# Tuning a minibinder against an Algoriphagus acetyltransferase

The target was an acetyltransferase (GNAT) family protein from Algoriphagus.

Target sequence: MGLLNKLKPFPVDLLLYSCTRNSALSDALNKDFPYQIDFSEADSQFIIKEKGNLIHRSKLFTSSLLLKNFGYKQPYIAIGDCFTDDNYRGQGIYPNVLHHILKKFVSTHDVYMLVAPTNTPSIKGMEKAGLIPLARLRCLKIGPIYLNKNTVKID

Starting binder: SLLPVIFRLIRFFERAGEPAEEKTASFFENGEYDAAREFFRENGFTEDETDKAEIILRRVVHEAMLLR

Computed backbone of the complex, before any changes:
Amino acid sequence: MGLLNKLKPFPVDLLLYSCTRNSALSDALNKDFPYQIDFSEADSQFIIKEKGNLIHRSKLFTSSLLLKNFGYKQPYIAIGDCFTDDNYRGQGIYPNVLHHILKKFVSTHDVYMLVAPTNTPSIKGMEKAGLIPLARLRCLKIGPIYLNKNTVKID
Amino acid sequence: SLLPVIFRLIRFFERAGEPAEEKTASFFENGEYDAAREFFRENGFTEDETDKAEIILRRVVHEAMLLR
Repeated sequence: MGLLNKLKPFPVDLLLYSCTRNSALSDALNKDFPYQIDFSEADSQFIIKEKGNLIHRSKLFTSSLLLKNFGYKQPYIAIGDCFTDDNYRGQGIYPNVLHHILKKFVSTHDVYMLVAPTNTPSIKGMEKAGLIPLARLRCLKIGPIYLNKNTVKID
Repeated sequence: SLLPVIFRLIRFFERAGEPAEEKTASFFENGEYDAAREFFRENGFTEDETDKAEIILRRVVHEAMLLR
């Protein structure tokens, strides 16, 4: 494990997307979605397999040090560490999995995702799923410390 | 404040190199905090610095393990 790199000052600049607890969800996604979405309790992740091969994963996080340090309060979940097999892109997998997760949790939790502002493909999928931009979060991270925190709310 | 000790740790690992990083990470990954504290004392950390180093590294290592 590279402890030195994890201690050194690192600038954070992320968009926070959200679906607020008890929000109404749109049926904007394709109802003919052909893949089965399973939840792996051992790994806390939603997965799709095709012929035994992992083609999608989205991890569920019940806490986030970044969200905690910016003052976001429980109950929430965060979705991250998402992966879609390159051969399966363009089929709406990502937005459908995110929407599935929203439907499962939004009655009891705020749902958050953090994304680099330059990650346009991920942002498009997140918006299709029903997530909306909430804020832009900036700070200087030094080891476990979050300094110079700045939040710019997005209307 | 933890900031001075964070920089003390940065300079320590810069000088001592990857073997010291790996040894320290192993202590914290395995919950061997007393061994880690003795390692820091042997390397000139004061009691206050050692207390703060444990706090810092427990948070850093825990966060890193969650992201695996």

All structures and binding outcomes here were predicted by computer, not measured.

## 1. F13M and T24V

F13M with T24V: no predicted change in binding. In the binder's first helix, methionine covered the target's L3, L4 and L7 as phenylalanine had. In the second, valine took over threonine's contact with target L3. This leucine patch apparently did not require an aromatic ring.

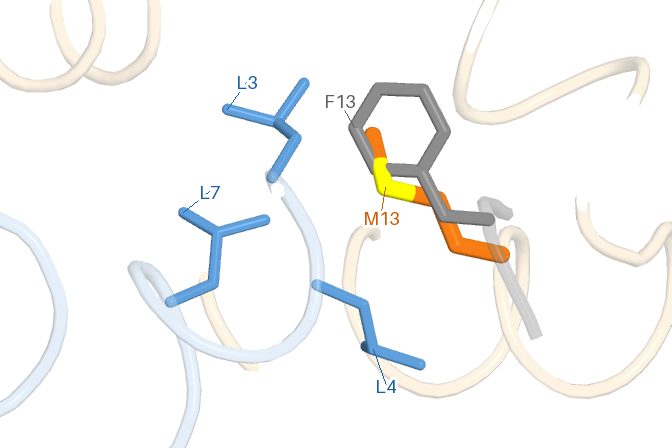
F13M beside target L3, L4 and L7, with the old side chain gray, the new one orange and target residues blue. Throughout, dashed lines are the polar contacts of just the one model drawn; a bond that most other predictions lack is treated as absent in the text.

## 2. E21V and I56V

The computed binding call for E21V with I56V was no change. Binder E21, in helix 2, had hydrogen-bonded to the backbone of target L3 and L4, whereas valine only rested against L3. In helix 4, the shortened residue 56 still reached target P144. Those hydrogen bonds seemed dispensable here, and the starting design remained the reference.

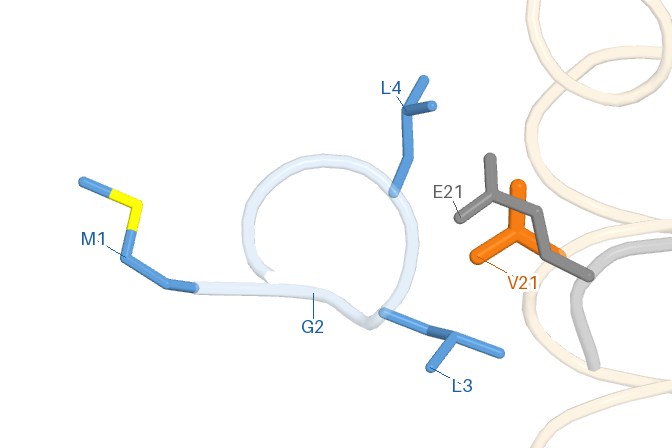
E21V with target M1, G2, L3 and L4.

## 3. F13W and E14A

With F13W and E14A, the binder's engagement with the target would likely be severely impaired. Both original residues had touched target L4, and F13 also met L3 and L7. The variant could not be placed reliably, so crowding by tryptophan and the loss of glutamate's reach are only possible explanations.

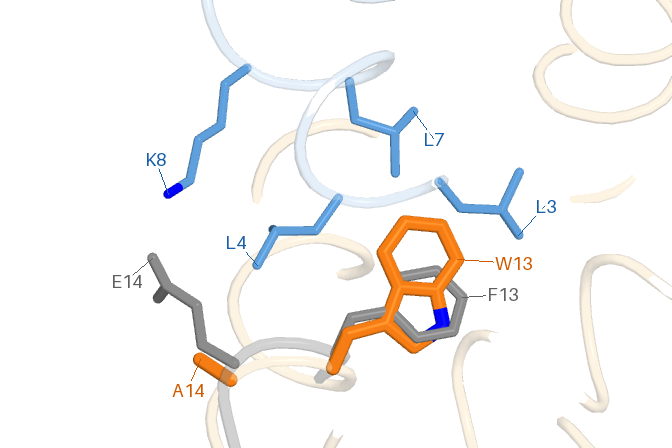
F13W and E14A laid onto the earlier pose, with target L3, L4, L7 and K8.

## 4. E21Y and M65L

The E21Y and M65L substitutions reduced predicted affinity. Tyrosine lay against target M1 and L4 without glutamate's backbone hydrogen bonds. The new leucine in helix 4 reached target F61, but binder E63 lost its salt bridge to target K141. Either change could have been responsible.

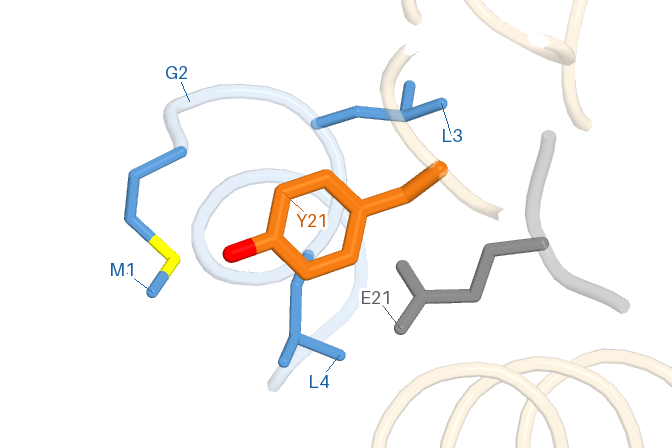
E21Y with target M1, G2, L3 and L4.

## 5. E21S and R68H

E21S with R68H: about the same predicted binding. Serine's small hydroxyl kept the hydrogen bond to the backbone of target L3, though it let go of L4. At the binder's tail, where arginine had only grazed target K59, residue 68 now made a backbone hydrogen bond to it. The reference stood.

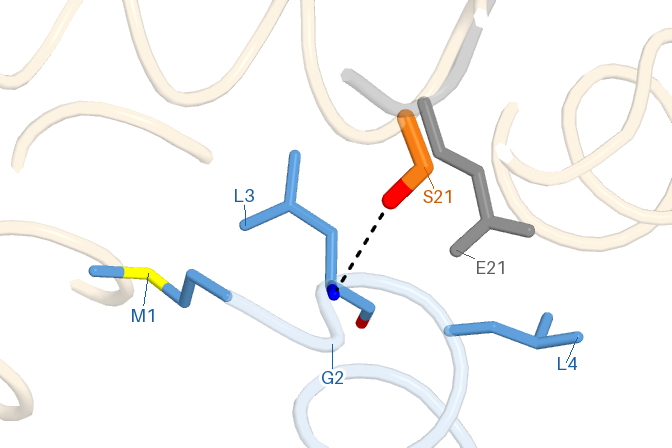
E21S with target M1, G2, L3 and L4.

## 6. E14I and I56F

The computed call for E14I with I56F was a large loss. Binder E14 had touched target L4, and I56 had sat against P144 in a target loop. Perhaps the ring was too bulky there, but no dependable binding arrangement emerged to show it.

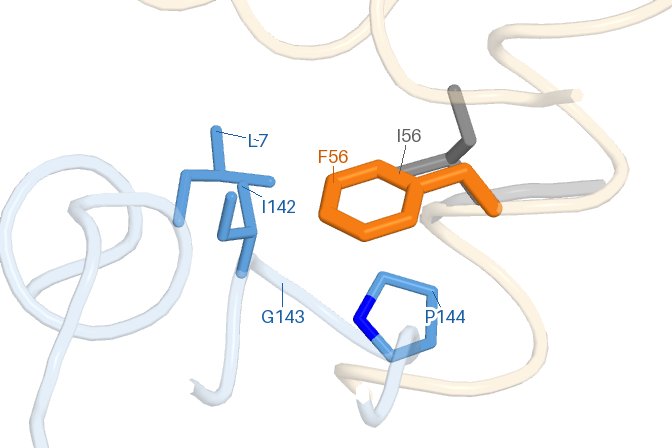
I56F laid onto the earlier pose, with target L7, I142, G143 and P144.

## 7. I10Y and V61Y

Taking on I10Y and V61Y would likely impair engagement. In helix 1, Y10 kept isoleucine's contacts with target L4 and K8 but lost L7. In helix 4, Y61 met target L3 and K6 instead of M1. Binder F13, E14 and A25 each lost a leucine contact, suggesting that the added bulk disturbed the fit.

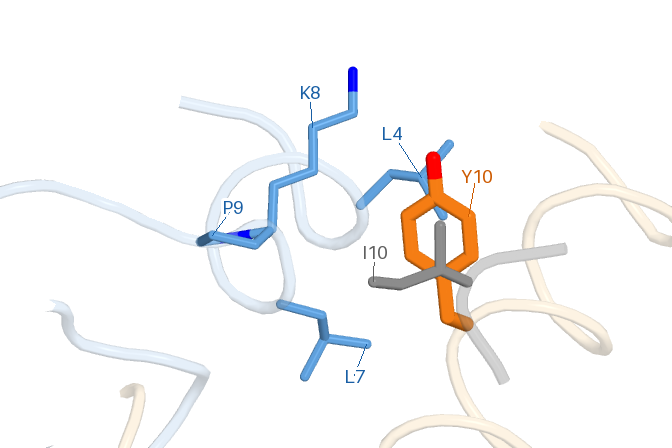
I10Y with target L4, L7, K8 and P9.

## 8. E63F

The E63F substitution enhanced predicted affinity, and the variant became the reference. In helix 4, glutamate had touched target L65, formed a salt bridge with K141 and hydrogen-bonded to Y146. The binder now shifted, and phenylalanine lay against target G143 and P144. A flat ring may suit that glycine-proline surface, although the shift itself could also have helped.

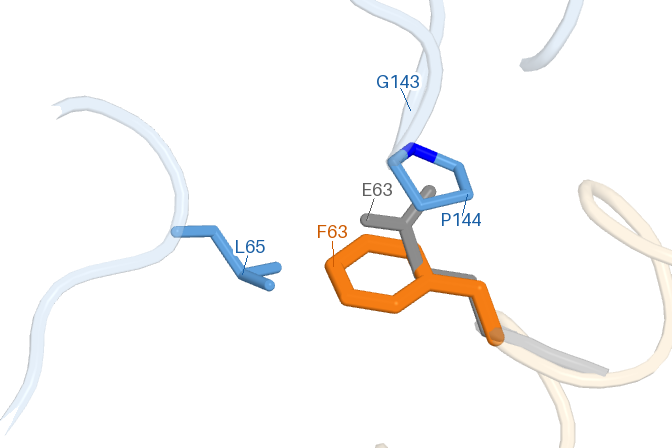
E63F with target L65, G143 and P144, the old binder laid onto the new pose.

## 9. I10R and F63E

I10R with F63E: a better predicted binder, and the new reference. The pose moved again. Restored E63 left target G143 and P144 to hydrogen-bond with S64 and the backbone of L65 and L66. Arginine kept isoleucine's contacts with target L4 and L7 and added K8.

This variant differed from the start only by I10R, so its advantage over the start belonged to arginine. Its long stem can plausibly cover leucines while its charged tip stays in water.

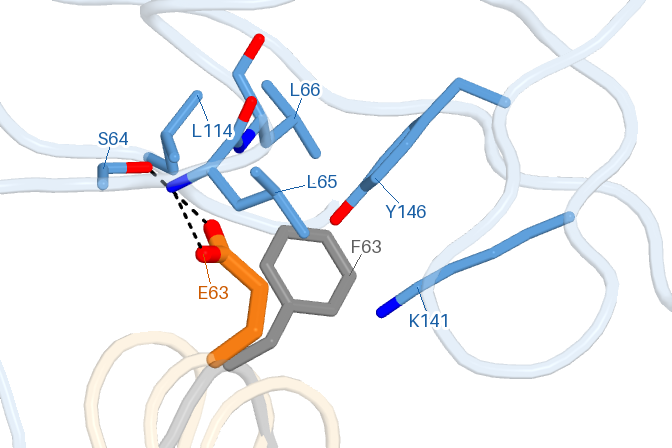
F63E with target S64, L65, L66, K141 and Y146, the old binder laid onto the new pose.

## 10. R59W and H62Q

The computed call for R59W with H62Q was a gain, and both helix 4 changes were carried forward. Tryptophan kept arginine's contact with target L65 but not P144, while glutamine touched F61 as histidine had. Binder E63 switched back to target K141 and Y146. A broad nonpolar ring may suit target L65, but neither change was tested alone.

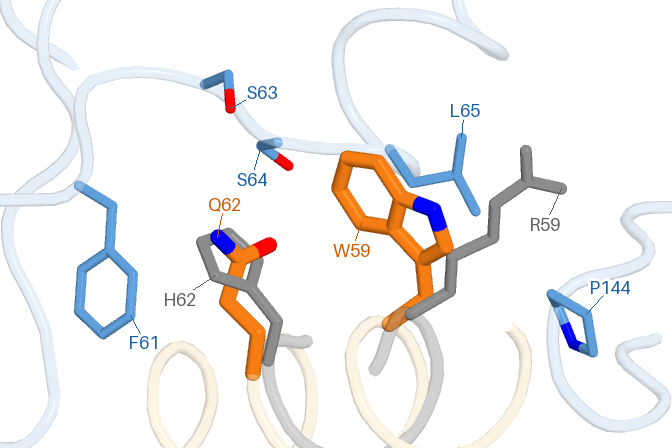
R59W and H62Q with target F61, S63, S64, L65 and P144.

## 11. L66Y

A binder carrying L66Y would likely engage the target far less well. Near the end of helix 4, tyrosine touched target F61 just as leucine had. However, binder Q62 lost F61, V61 lost target M1, and E63 lost target L66. The larger, more polar side chain probably unsettled the helix's fit.

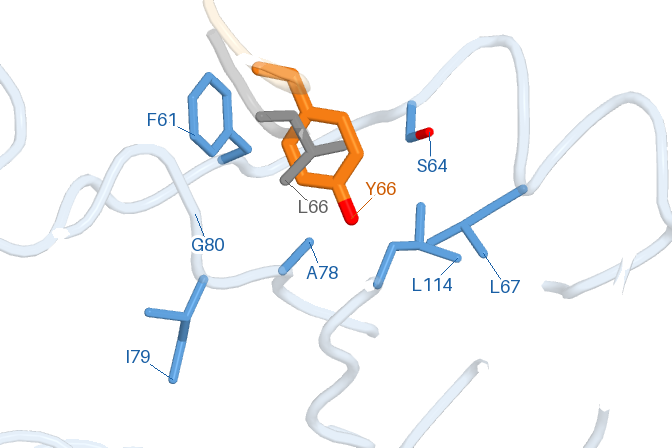
L66Y with target F61, S64, A78, G80 and L114.

## 12. R10I and M65R

The R10I and M65R substitutions lowered predicted affinity. Isoleucine still covered target L4 and L7 and also met K8. Arginine kept methionine's contact with target F61 and backbone hydrogen bond to D81, and added a salt bridge to D81, but sat near positively charged K59. Repulsion may have contributed, as may undoing the earlier I10R.

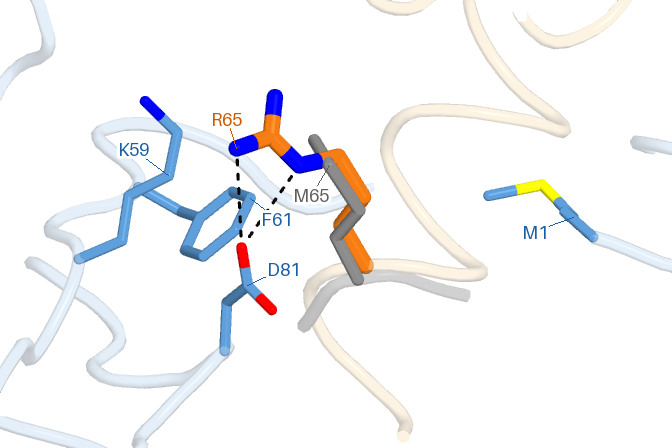
M65R with target M1, K59, F61 and D81.

## 13. L57Y and V61G

L57Y with V61G: a much worse predicted binder, with no trustworthy placement on the target. Binder L57 had only brushed target L3, while V61 had rested on M1. Glycine removes that side chain and tends to destabilize helices, though the bulky tyrosine could also have been at fault.

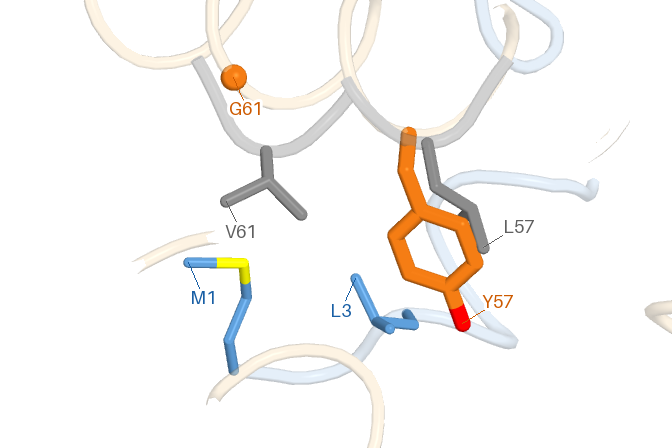
L57Y and V61G laid onto the earlier pose, with target M1 and L3.

## 14. E21W

The computed call for E21W was a loss. Tryptophan spread across target G2, L3 and L4 without glutamate's backbone hydrogen bonds, and binder A25 lost target M1 and L3. The valine variant had lacked those bonds without apparent cost, so bulk seems the likelier problem. That would also fit the tyrosine and serine variants.

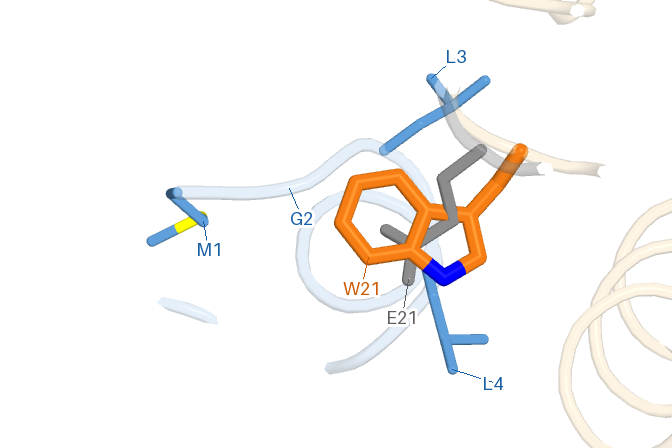
E21W with target M1, G2, L3 and L4.

## 15. T24K and E29M

With T24K and E29M, engagement would likely be greatly impaired. Binder T24 had touched target L3 and E29 had touched M1, but neither replacement held a stable contact. Binder A25 also lost target L3. Helix 2 appeared to loosen its hold, perhaps because the added positive charge and lost negative charge suited this lysine-bearing end of the target poorly.

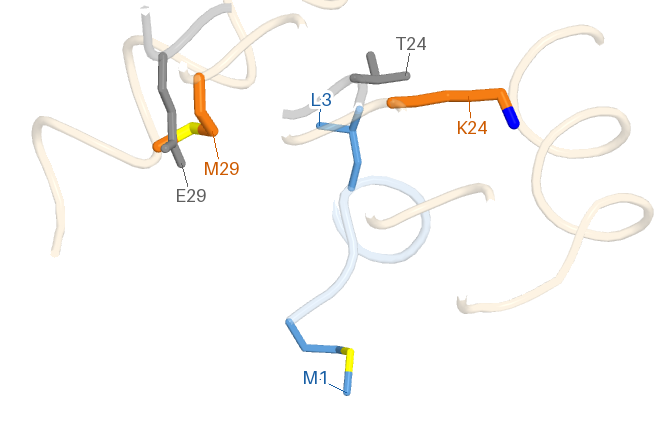
T24K and E29M with target M1 and L3.

## 16. I6A and F13W

The I6A and F13W substitutions sharply reduced predicted affinity. Binder I6 had spanned target L7, P144 and I145, whereas alanine scarcely reached L7. Tryptophan kept phenylalanine's contacts with target L3, L4 and L7. The lost nonpolar bridge is a plausible cause, but F13W also featured in variant 3 and cannot be cleared.

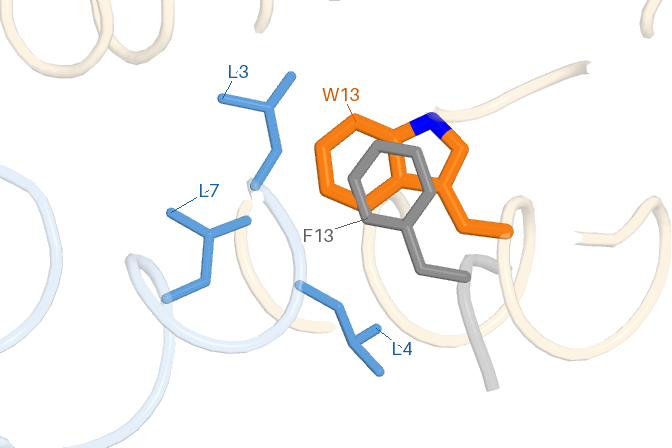
F13W with target L3, L4 and L7.

## 17. R10S and V61A

R10S with V61A: a far worse predicted binder. Serine only skimmed target L4 and L7, which arginine had covered, and alanine had no lasting contact in place of valine's with M1. Binder A25 and E29 lost target M1 too. Shortening both side chains probably left this nonpolar surface poorly covered.

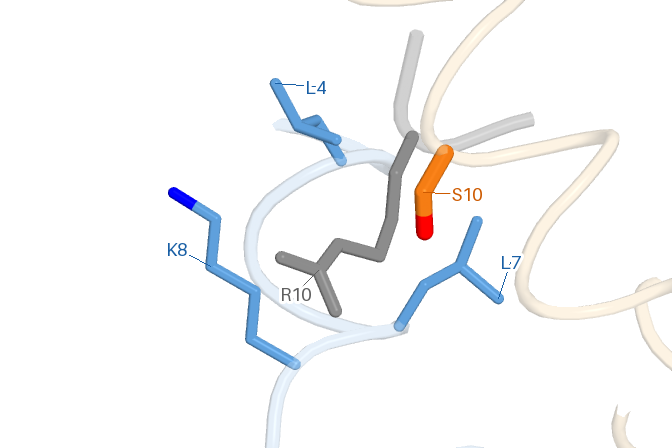
R10S with target L4, L7 and K8.

## What the target wants

The best design was variant 10, which carried I10R, R59W and H62Q and was predicted to bind far better than the start.

Final binder: SLLPVIFRLRRFFERAGEPAEEKTASFFENGEYDAAREFFRENGFTEDETDKAEIILRWVVQEAMLLR

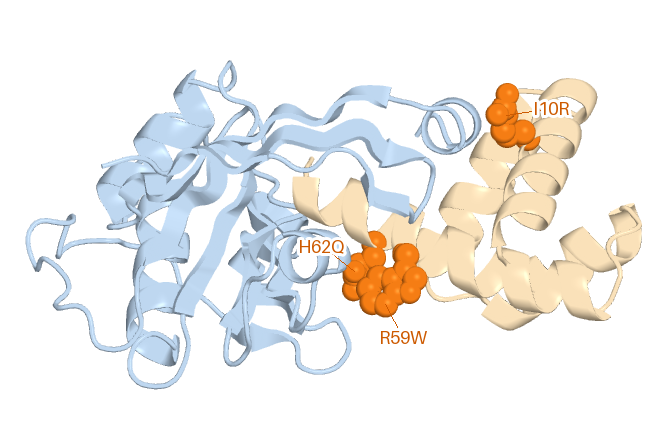
The final complex, with the target pale blue, the binder pale orange and side chains that differ from the start as orange spheres.

The predictions favor close coverage of the target's M1, L3, L4 and L7. On the binder, that means isoleucine at 6, which also reaches target P144 and I145, arginine at 10, phenylalanine or methionine at 13, and valine at 61. Position 21 appears to accept glutamate, serine or valine, and compact side chains suit 24 and 56. Binder E14 and E29 are best kept, though neither was changed alone.

Along helix 4, the predictions favor W59 against target L65, with Q62, M65 and leucine 66 around target F61. Binder E63 pairs with target K141 and Y146, although phenylalanine there was predicted to bind well in a shifted pose.

The clearest things to avoid are tryptophan at binder position 21 and tyrosine at 66, each unfavorable on its own. Paired changes also argue against very small residues at 6, 10 or 61, tryptophan at 13, added rings at 10, 56, 57 or 61, and positive charge at 24 or 65.